Engineer: The target is large ribosomal subunit protein bL28: MSRVCEITGKSPMTGNNVSHSQRHTKRRFLPNLQEKSMFSETLNRMVSLRLSTNAMRTIDKFGGFDAFMLNVKNRNTETFSTAAKRLRKLVIKKSSEEN

The starting antibody Fv is: VH: EVQLVQSGAEVKKPGSSVKVSCKASGGTLSGRAVSWVRQAPGQGLEWMGGIFVIIGLANYAQKFQGRVTITADESTSTAYMELSSLRSEDTAVYYCARHAKGSQTYLDSWGQGTLVTVSS VL: NFMLTQPHSVSESPGKTVTISCTRSSGSIGYGNVYWYQQRPGSAPTTVIYRNDKRPSGVPDRFSGSIDSSSNSASLTISGLKTEDEADYYCQSTLAARLYLVFGGGTKLTVL

Backbone model:
Amino acid sequence: MSRVCEITGKSPMTGNNVSHSQRHTKRRFLPNLQEKSMFSETLNRMVSLRLSTNAMRTIDKFGGFDAFMLNVKNRNTETFSTAAKRLRKLVIKKSSEEN
Amino acid sequence: EVQLVQSGAEVKKPGSSVKVSCKASGGTLSGRAVSWVRQAPGQGLEWMGGIFVIIGLANYAQKFQGRVTITADESTSTAYMELSSLRSEDTAVYYCARHAKGSQTYLDSWGQGTLVTVSS
Amino acid sequence: NFMLTQPHSVSESPGKTVTISCTRSSGSIGYGNVYWYQQRPGSAPTTVIYRNDKRPSGVPDRFSGSIDSSSNSASLTISGLKTEDEADYYCQSTLAARLYLVFGGGTKLTVL
Repeated sequence: MSRVCEITGKSPMTGNNVSHSQRHTKRRFLPNLQEKSMFSETLNRMVSLRLSTNAMRTIDKFGGFDAFMLNVKNRNTETFSTAAKRLRKLVIKKSSEEN
Repeated sequence: EVQLVQSGAEVKKPGSSVKVSCKASGGTLSGRAVSWVRQAPGQGLEWMGGIFVIIGLANYAQKFQGRVTITADESTSTAYMELSSLRSEDTAVYYCARHAKGSQTYLDSWGQGTLVTVSS
Repeated sequence: NFMLTQPHSVSESPGKTVTISCTRSSGSIGYGNVYWYQQRPGSAPTTVIYRNDKRPSGVPDRFSGSIDSSSNSASLTISGLKTEDEADYYCQSTLAARLYLVFGGGTKLTVL
């Protein structure tokens, strides 16, 4: 399992690699990446994804998780994780169903 | 706490248009949706439409489709509702309401309302 | 598209309990969550219940909300009625995942 943002596909970059003389130190991932729980009104439950700060800001600009998943352009979903693609498919399916 | 301040009351003739503004102060419309809800005298609340402020995507109740236009200006934190081809039954108080963060459904703040009177 | 049906009016004495119903005409009541707004005369609405059964800060715990899937309805229950509770009450829901809101017709609560 890779430690990447499930929306952008990017891994966090550590600022302590500014000098290659410290390459033997550590490969611990820093808090640019967080497990973010978001309530989905469409799915009526909490969903959780590992997200970068930039991805969280993008989701917020769309107006939340559901609005983001419904309004992000298809070409911009190529970097989504398998879990994120599955959640988007569910949100789209539910948005077209009214029981 | 955010306050939504709407433009003042208007008196209009049938067939004309009205444009009501809704400005946020003490907060922002960025990352939010805004809805417009009207209430005719002695009547209930009626949703007219709403907009996602940043992406500019609007949706309208079928009853108002073709007569209502909702827009927003994120840089001034102001939303607008324009209703055309006014009739006497459009006499109502028009409210703007901001959606809670991350919500397409929860209206967490309401403007004070704008009375629009349509009479000959 | 769907409708939310509320009784036109309800009344009850101070100290008693009242329940206001909100019935969804098509699709499940559970798909859109239900919100309840109080509107006093001359004022804009304010929220008393969000996401079916939750209270905003400052709303007394005598206000409660519930969902009943079998009758496809939501209810607002106000216990220990006070004269200040006299107002119009609206339920509201949405088409899930859309910016499209539906209000109930409203209920006038009289506290006698």

How does it sit?

Analyst: Structures and outcomes here are computed, not measured, with each substitution's effect inferred from how a model rates the interface. Numbering is sequential along each chain.

In heavy-chain CDR-H3, Ser103, Thr105 and the Gln104 backbone hydrogen-bond to target Glu41, a loop residue. Heavy-chain Phe52, Ile54 and Ile55 in CDR-H2 rest against the target's helical Ala67, Lys61 and Phe62, respectively. Light-chain Arg51 lies against target Phe39, light-chain Ala97 meets target Ser95, and the light-chain Ala96 backbone hydrogen-bonds to target Glu98. This design is our initial reference.

Engineer: What does light-chain p.Ser26Thr do?

Analyst: Predicted binding is about the same. Neither serine nor threonine at this CDR-L1 position keeps contact with the target.

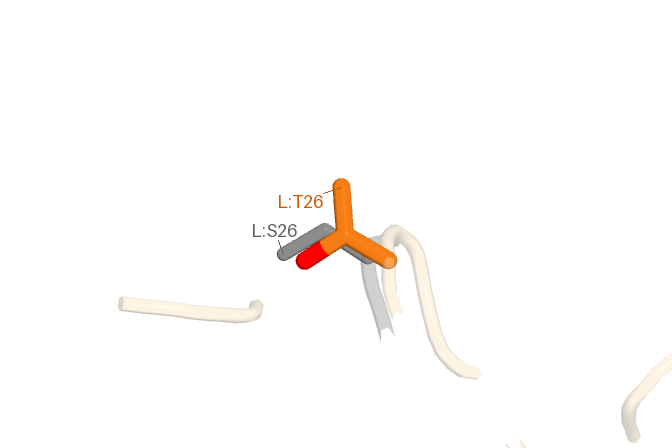
Light-chain p.Ser26Thr, old side chain gray and new orange, with no target residue, otherwise blue, close enough to draw. These views use one predicted model apiece and draw its polar contacts as dashes; the text counts only contacts that most of the models share.

Engineer: And light-chain p.Ser26Asn?

Analyst: Computed binding holds level. Asparagine's amide finds no steady partner either, so the reference stays.

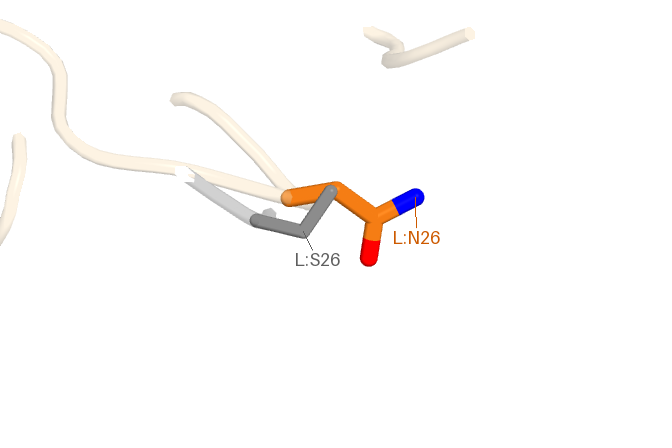
Light-chain p.Ser26Asn, with no target residue close enough to draw.

Engineer: What about heavy-chain p.Ser103Asn?

Analyst: That is a large predicted loss. Serine hydrogen-bonds to target Glu41, whereas the asparagine design cannot be placed reliably. A short hydroxyl side chain may suit that carboxylate in a way the longer amide cannot. Serine stays.

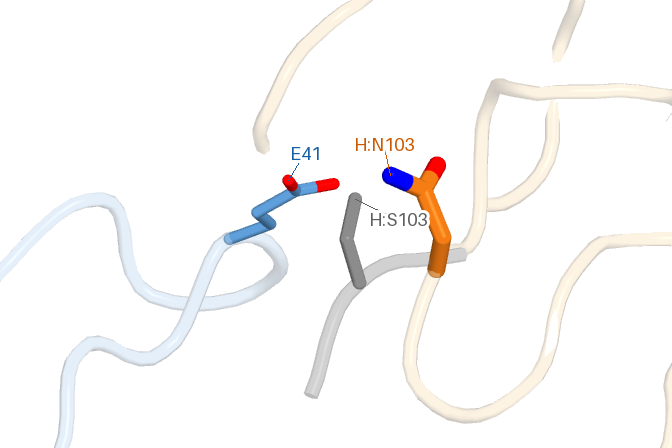
Heavy-chain p.Ser103Asn beside target Glu41.

Engineer: Suppose heavy-chain p.Gly102Val comes with light-chain p.Asn33Val and p.Arg98Tyr.

Analyst: Predicted binding is far weaker. In the reference, heavy-chain Gly102 grazes target Glu41, Gly63 and Gly64, light-chain Asn33 brushes target Glu41 and Asn44, and light-chain Arg98 has no steady partner. The new pose is too uncertain to read, and the set is dropped with no single substitution to blame.

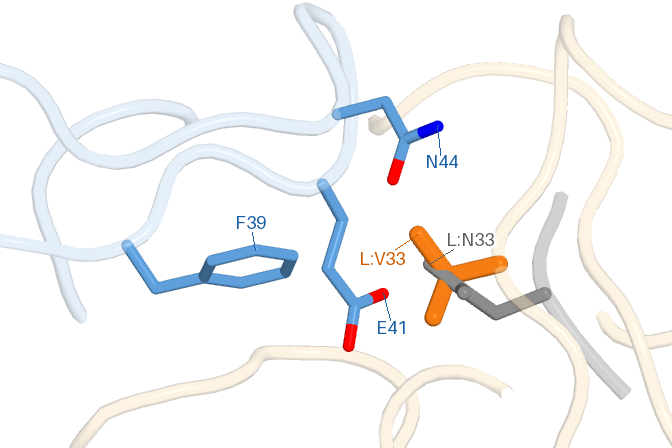
Light-chain p.Asn33Val with target Phe39, Glu41 and Asn44.

Engineer: How about heavy-chain p.Phe52Tyr with light-chain p.Leu95Gln and p.Ala96Tyr?

Analyst: They roughly tie with the reference in silico. Heavy-chain Tyr52 still meets target Ala67, and light-chain Gln95, like leucine, skims target Glu98. Light-chain Tyr96 lies against target Glu41, Thr42 and Ser95, its backbone hydrogen bond moving from Glu98 to Ser95. Light-chain Tyr35 also bonds to target Glu41. Extra contacts bring no net benefit, and nothing is kept.

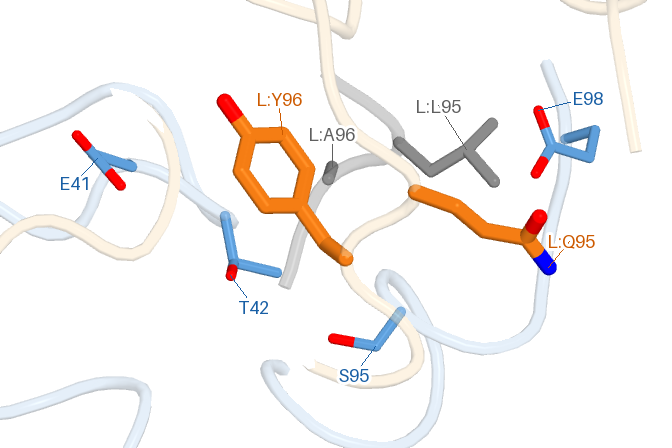
Light-chain p.Ala96Tyr and p.Leu95Gln with target Glu41, Thr42, Ser95 and Glu98.

Engineer: What happens with light-chain p.Ala96Arg?

Analyst: Computed binding goes up, making this the reference. The CDR-L3 residue trades its backbone hydrogen bond to target Glu98 for glancing contact with Ser95, Glu98 and Asn99, while heavy-chain Leu57 gains contact with target Asn71. Positive charge near Glu98 may contribute, but the contacts don't settle the cause.

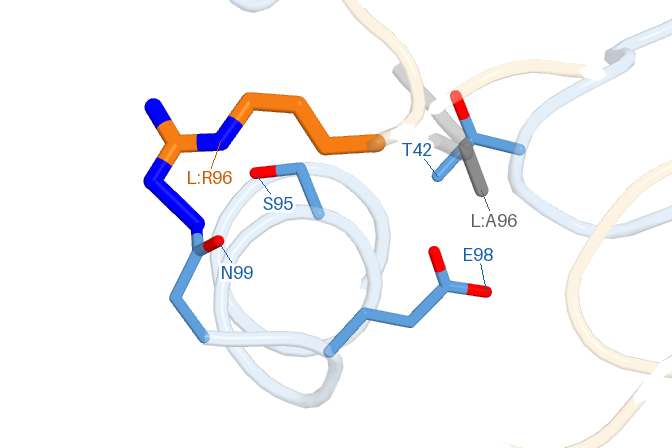
Light-chain p.Ala96Arg with target Thr42, Ser95, Glu98 and Asn99.

Engineer: And heavy-chain p.Ile54Gly?

Analyst: It brings a large predicted gain and is carried forward. Isoleucine presses against target Lys61, which glycine hardly reaches, and heavy-chain Phe52 loses contact with target Gly63. Lost contacts don't explain a gain; perhaps removing the branched side chain relieves crowding or lets CDR-H2 bend more comfortably.

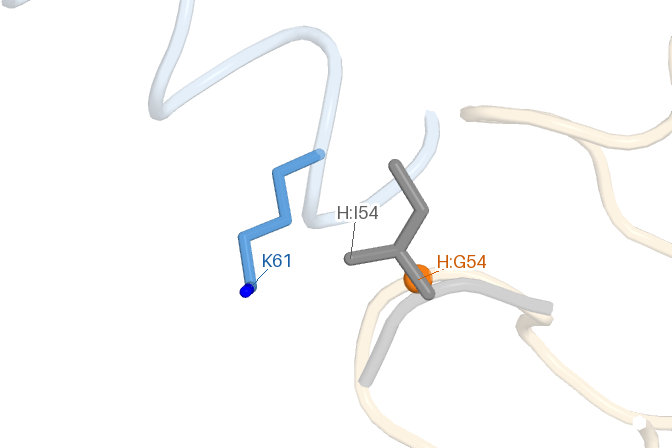
Heavy-chain p.Ile54Gly beside target Lys61.

Engineer: What of light-chain p.Gly30Arg?

Analyst: Predicted binding hardly moves. Light-chain Arg96 settles against target Ser95, but neither residue at this CDR-L1 position engages the target steadily. Glycine remains.

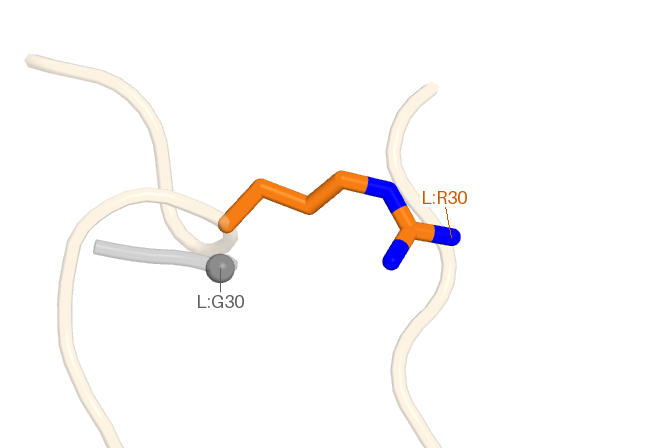
Light-chain p.Gly30Arg, with no target residue within drawing range.

Engineer: How does heavy-chain p.Phe52Tyr fare alone?

Analyst: It is expected to make little difference and isn't kept. Either ring rests on target Ala67, so the hydroxyl seems dispensable, although light-chain Ala97 picks up contact with target Leu70.

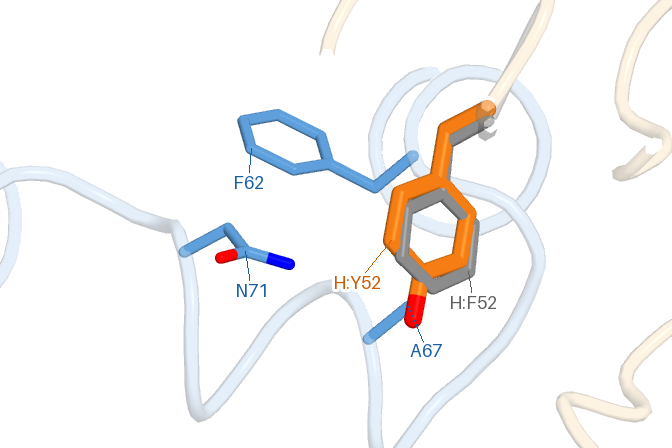
Heavy-chain p.Phe52Tyr with target Phe62, Ala67 and Asn71.

Engineer: Consider heavy-chain p.Gln104Pro with light-chain p.Tyr31Asn and p.Ala97Ser.

Analyst: Computed binding goes down sharply, so the reference stands. Heavy-chain Gln104 contacts target Ala67 and bonds through its backbone to Glu41, while proline only grazes Glu41. Light-chain Asn31 brushes target Lys94 and Glu98, where tyrosine has no steady contact. Light-chain residue 97 swaps packing against target Thr42 and Ser95 for a hydrogen bond to Thr42, and light-chain Tyr35 bonds to target Glu41. Proline lacks a backbone NH to offer a carboxylate, a plausible cause that this combination cannot isolate.

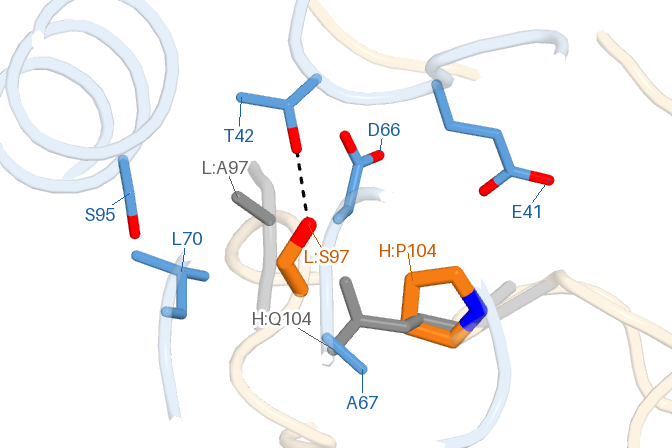
Light-chain p.Ala97Ser and heavy-chain p.Gln104Pro with target residues including Glu41, Thr42, Ala67 and Ser95.

Engineer: And light-chain p.Arg98Lys?

Analyst: There is no appreciable predicted change. Arginine only skims target Ser95 and lysine has no lasting contact, so little seems at stake. Arginine stays.

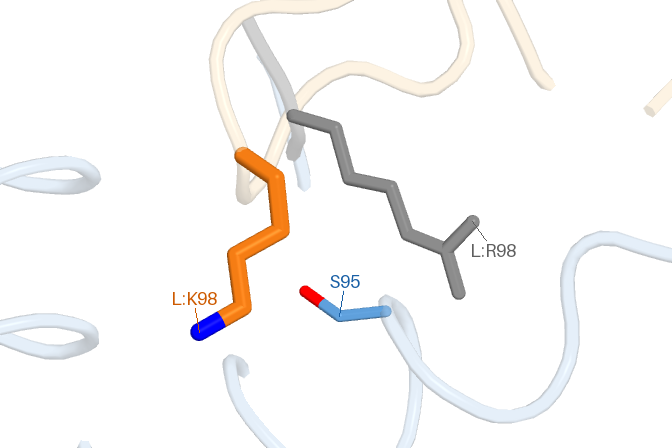
Light-chain p.Arg98Lys near target Ser95.

Engineer: What does light-chain p.Arg96Ser do?

Analyst: It performs much like the reference in silico and isn't adopted. Arginine here leans on target Thr42; serine just brushes Ser95. Light-chain Tyr31 gains contact with target Lys94, and light-chain Arg98 meets target Leu70 and hydrogen-bonds to its backbone, while heavy-chain Gln104 leaves target Ala67. Neighbours may compensate, so positive charge at position 96 looks optional here.

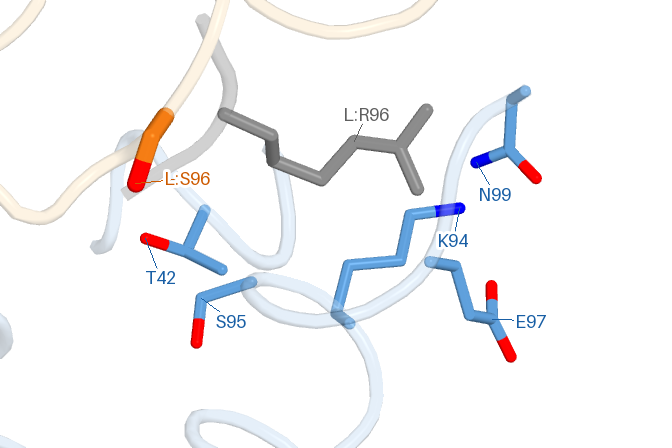
Light-chain p.Arg96Ser with target Thr42, Lys94, Ser95, Glu97 and Asn99.

Engineer: What about light-chain p.Asn33Phe, p.Thr94Ala and p.Ala97Ser together?

Analyst: Predicted binding is stronger, and this becomes the reference. In the light chain, Asn33 scarcely reaches target Asn44, whereas Phe33 spreads across target Phe39, Glu41 and Asn44. Ala94 grazes target Glu98, unlike threonine, and Ser97 keeps target Ser95 but loses Thr42. Light-chain Tyr31 now lies against target Glu97 and Glu98, and light-chain Arg96 bonds to the target Lys94 backbone, though heavy-chain Gln104 loses target Ala67. The new ring may cover surface that asparagine cannot, but credit belongs to the whole set.

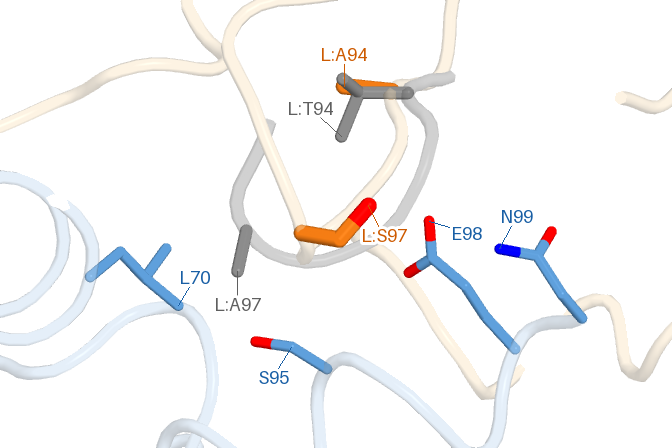
Light-chain p.Ala97Ser and p.Thr94Ala, the old binder overlaid on the new pose, with target Leu70, Ser95, Glu98 and Asn99.

Engineer: How does light-chain p.Arg51Phe compare?

Analyst: Computed binding stays about level. This CDR-L2 arginine rests on target Phe39, while phenylalanine merely brushes Glu41, suggesting that the original contact contributes little. The reference is unchanged.

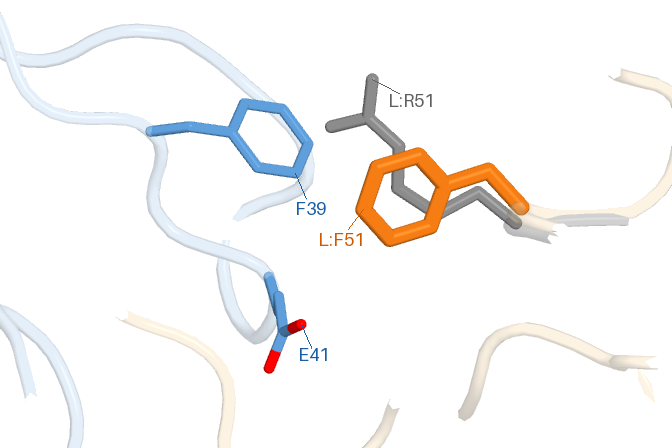
Light-chain p.Arg51Phe with target Phe39 and Glu41.

Engineer: And heavy-chain p.Ser103Gly?

Analyst: That is expected to hurt badly. Serine's hydrogen bond to target Glu41 gives way to a bond between the glycine and target Gly63 backbones. Heavy-chain Gln104 now presses against Glu41 but loses its backbone bond there. New backbone bonds from heavy-chain Gly54 to target Lys61 and heavy-chain Thr105 to Glu41 don't compensate. Together with the asparagine result, this points to a well-placed hydroxyl, and serine stays.

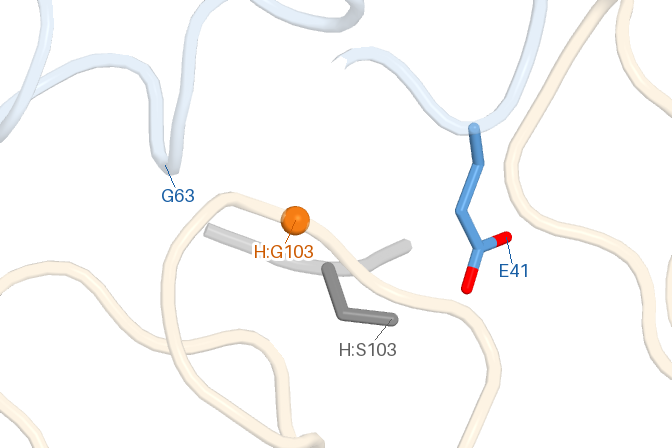
Heavy-chain p.Ser103Gly with target Glu41 and Gly63.

Engineer: What happens with light-chain p.Tyr31His?

Analyst: Predicted binding is essentially unchanged. Tyrosine covers target Glu97 and Glu98, histidine only Glu98. The smaller ring apparently suffices, though the reference keeps tyrosine.

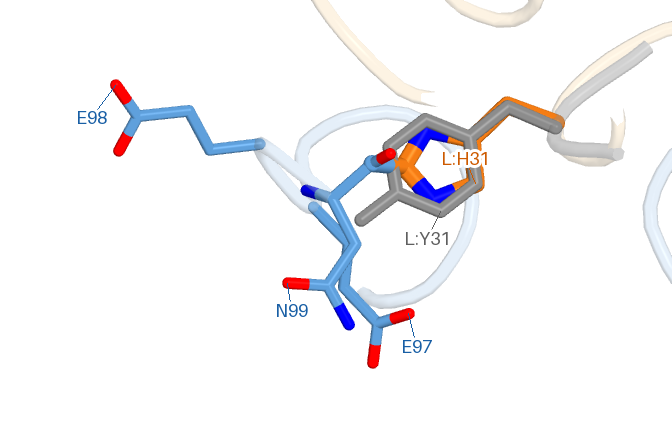
Light-chain p.Tyr31His with target Glu97, Glu98 and Asn99.

Engineer: And light-chain p.Tyr31Glu?

Analyst: It underperforms in silico by a wide margin and is dropped. Like histidine, glutamate retains only the target Glu98 contact, but here light-chain Arg96 also loses its salt bridge to Glu98. Since histidine is tolerated, repulsion from the acidic patch seems likelier than lost packing.

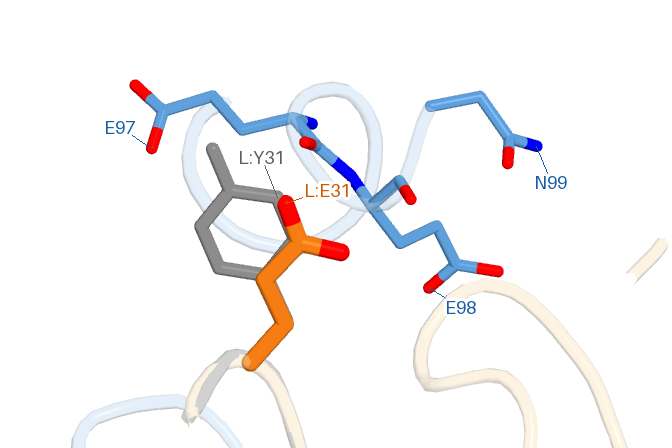
Light-chain p.Tyr31Glu with target Glu97, Glu98 and Asn99.

Engineer: What about light-chain p.Arg51Lys?

Analyst: Neither a gain nor a loss is predicted. Lysine keeps the charge but only skims target Phe39, again suggesting that close contact from this position is dispensable. Arginine remains.

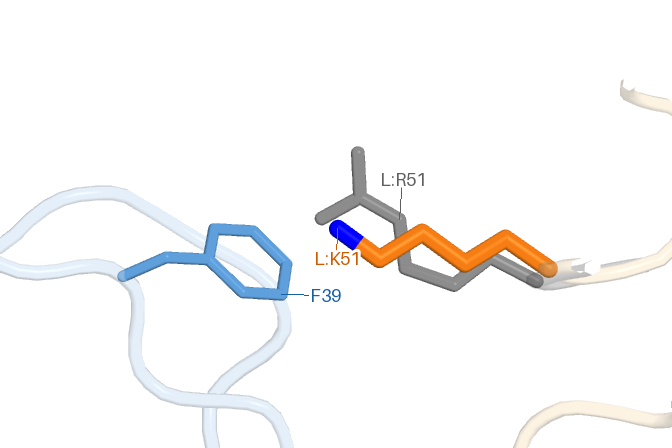
Light-chain p.Arg51Lys beside target Phe39.

Engineer: Which design is best overall?

Analyst: The one with heavy-chain p.Ile54Gly and light-chain p.Asn33Phe, p.Thr94Ala, p.Ala96Arg and p.Ala97Ser. Its predicted binding is far stronger than the start's, and its interface is modelled confidently.

Its sequence is: VH: EVQLVQSGAEVKKPGSSVKVSCKASGGTLSGRAVSWVRQAPGQGLEWMGGIFVGIGLANYAQKFQGRVTITADESTSTAYMELSSLRSEDTAVYYCARHAKGSQTYLDSWGQGTLVTVSS VL: NFMLTQPHSVSESPGKTVTISCTRSSGSIGYGFVYWYQQRPGSAPTTVIYRNDKRPSGVPDRFSGSIDSSSNSASLTISGLKTEDEADYYCQSALRSRLYLVFGGGTKLTVL

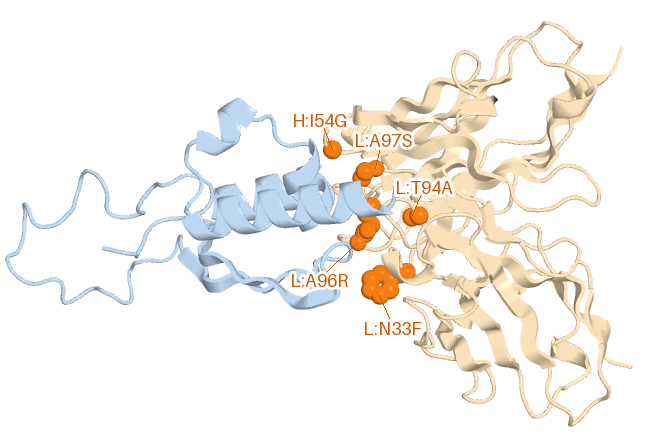
The final complex, target pale blue and binder pale orange, with side chains that differ from the start as orange spheres.

Engineer: So what does this target want from a binder?

Analyst: The predictions favor hydrogen-bond donors around target Glu41: heavy-chain Ser103, Thr105 and the Gln104 backbone. Against the target's helical Lys61, Phe62, Ala67 and Asn71, they favor a hydrophobic heavy-chain surface, with either phenylalanine or tyrosine at 52 and glycine rather than isoleucine at 54. Ile55 and Leu57 complete that surface, though neither is varied.

On the light chain, they favor a ring at 31 beside target Glu97 and Glu98, and Phe33 over target Phe39, Glu41 and Asn44, supported only together with light-chain Ala94 and Ser97. Light-chain Arg96 ends up pairing with target Glu98 and bonding to the Lys94 backbone, although serine matches it in an earlier reference. Light-chain 26, 30 and 51 tolerate the substitutions tried.

The predictions argue against asparagine or glycine at heavy-chain 103, negative charge at light-chain 31 and, less certainly, proline at heavy-chain 104.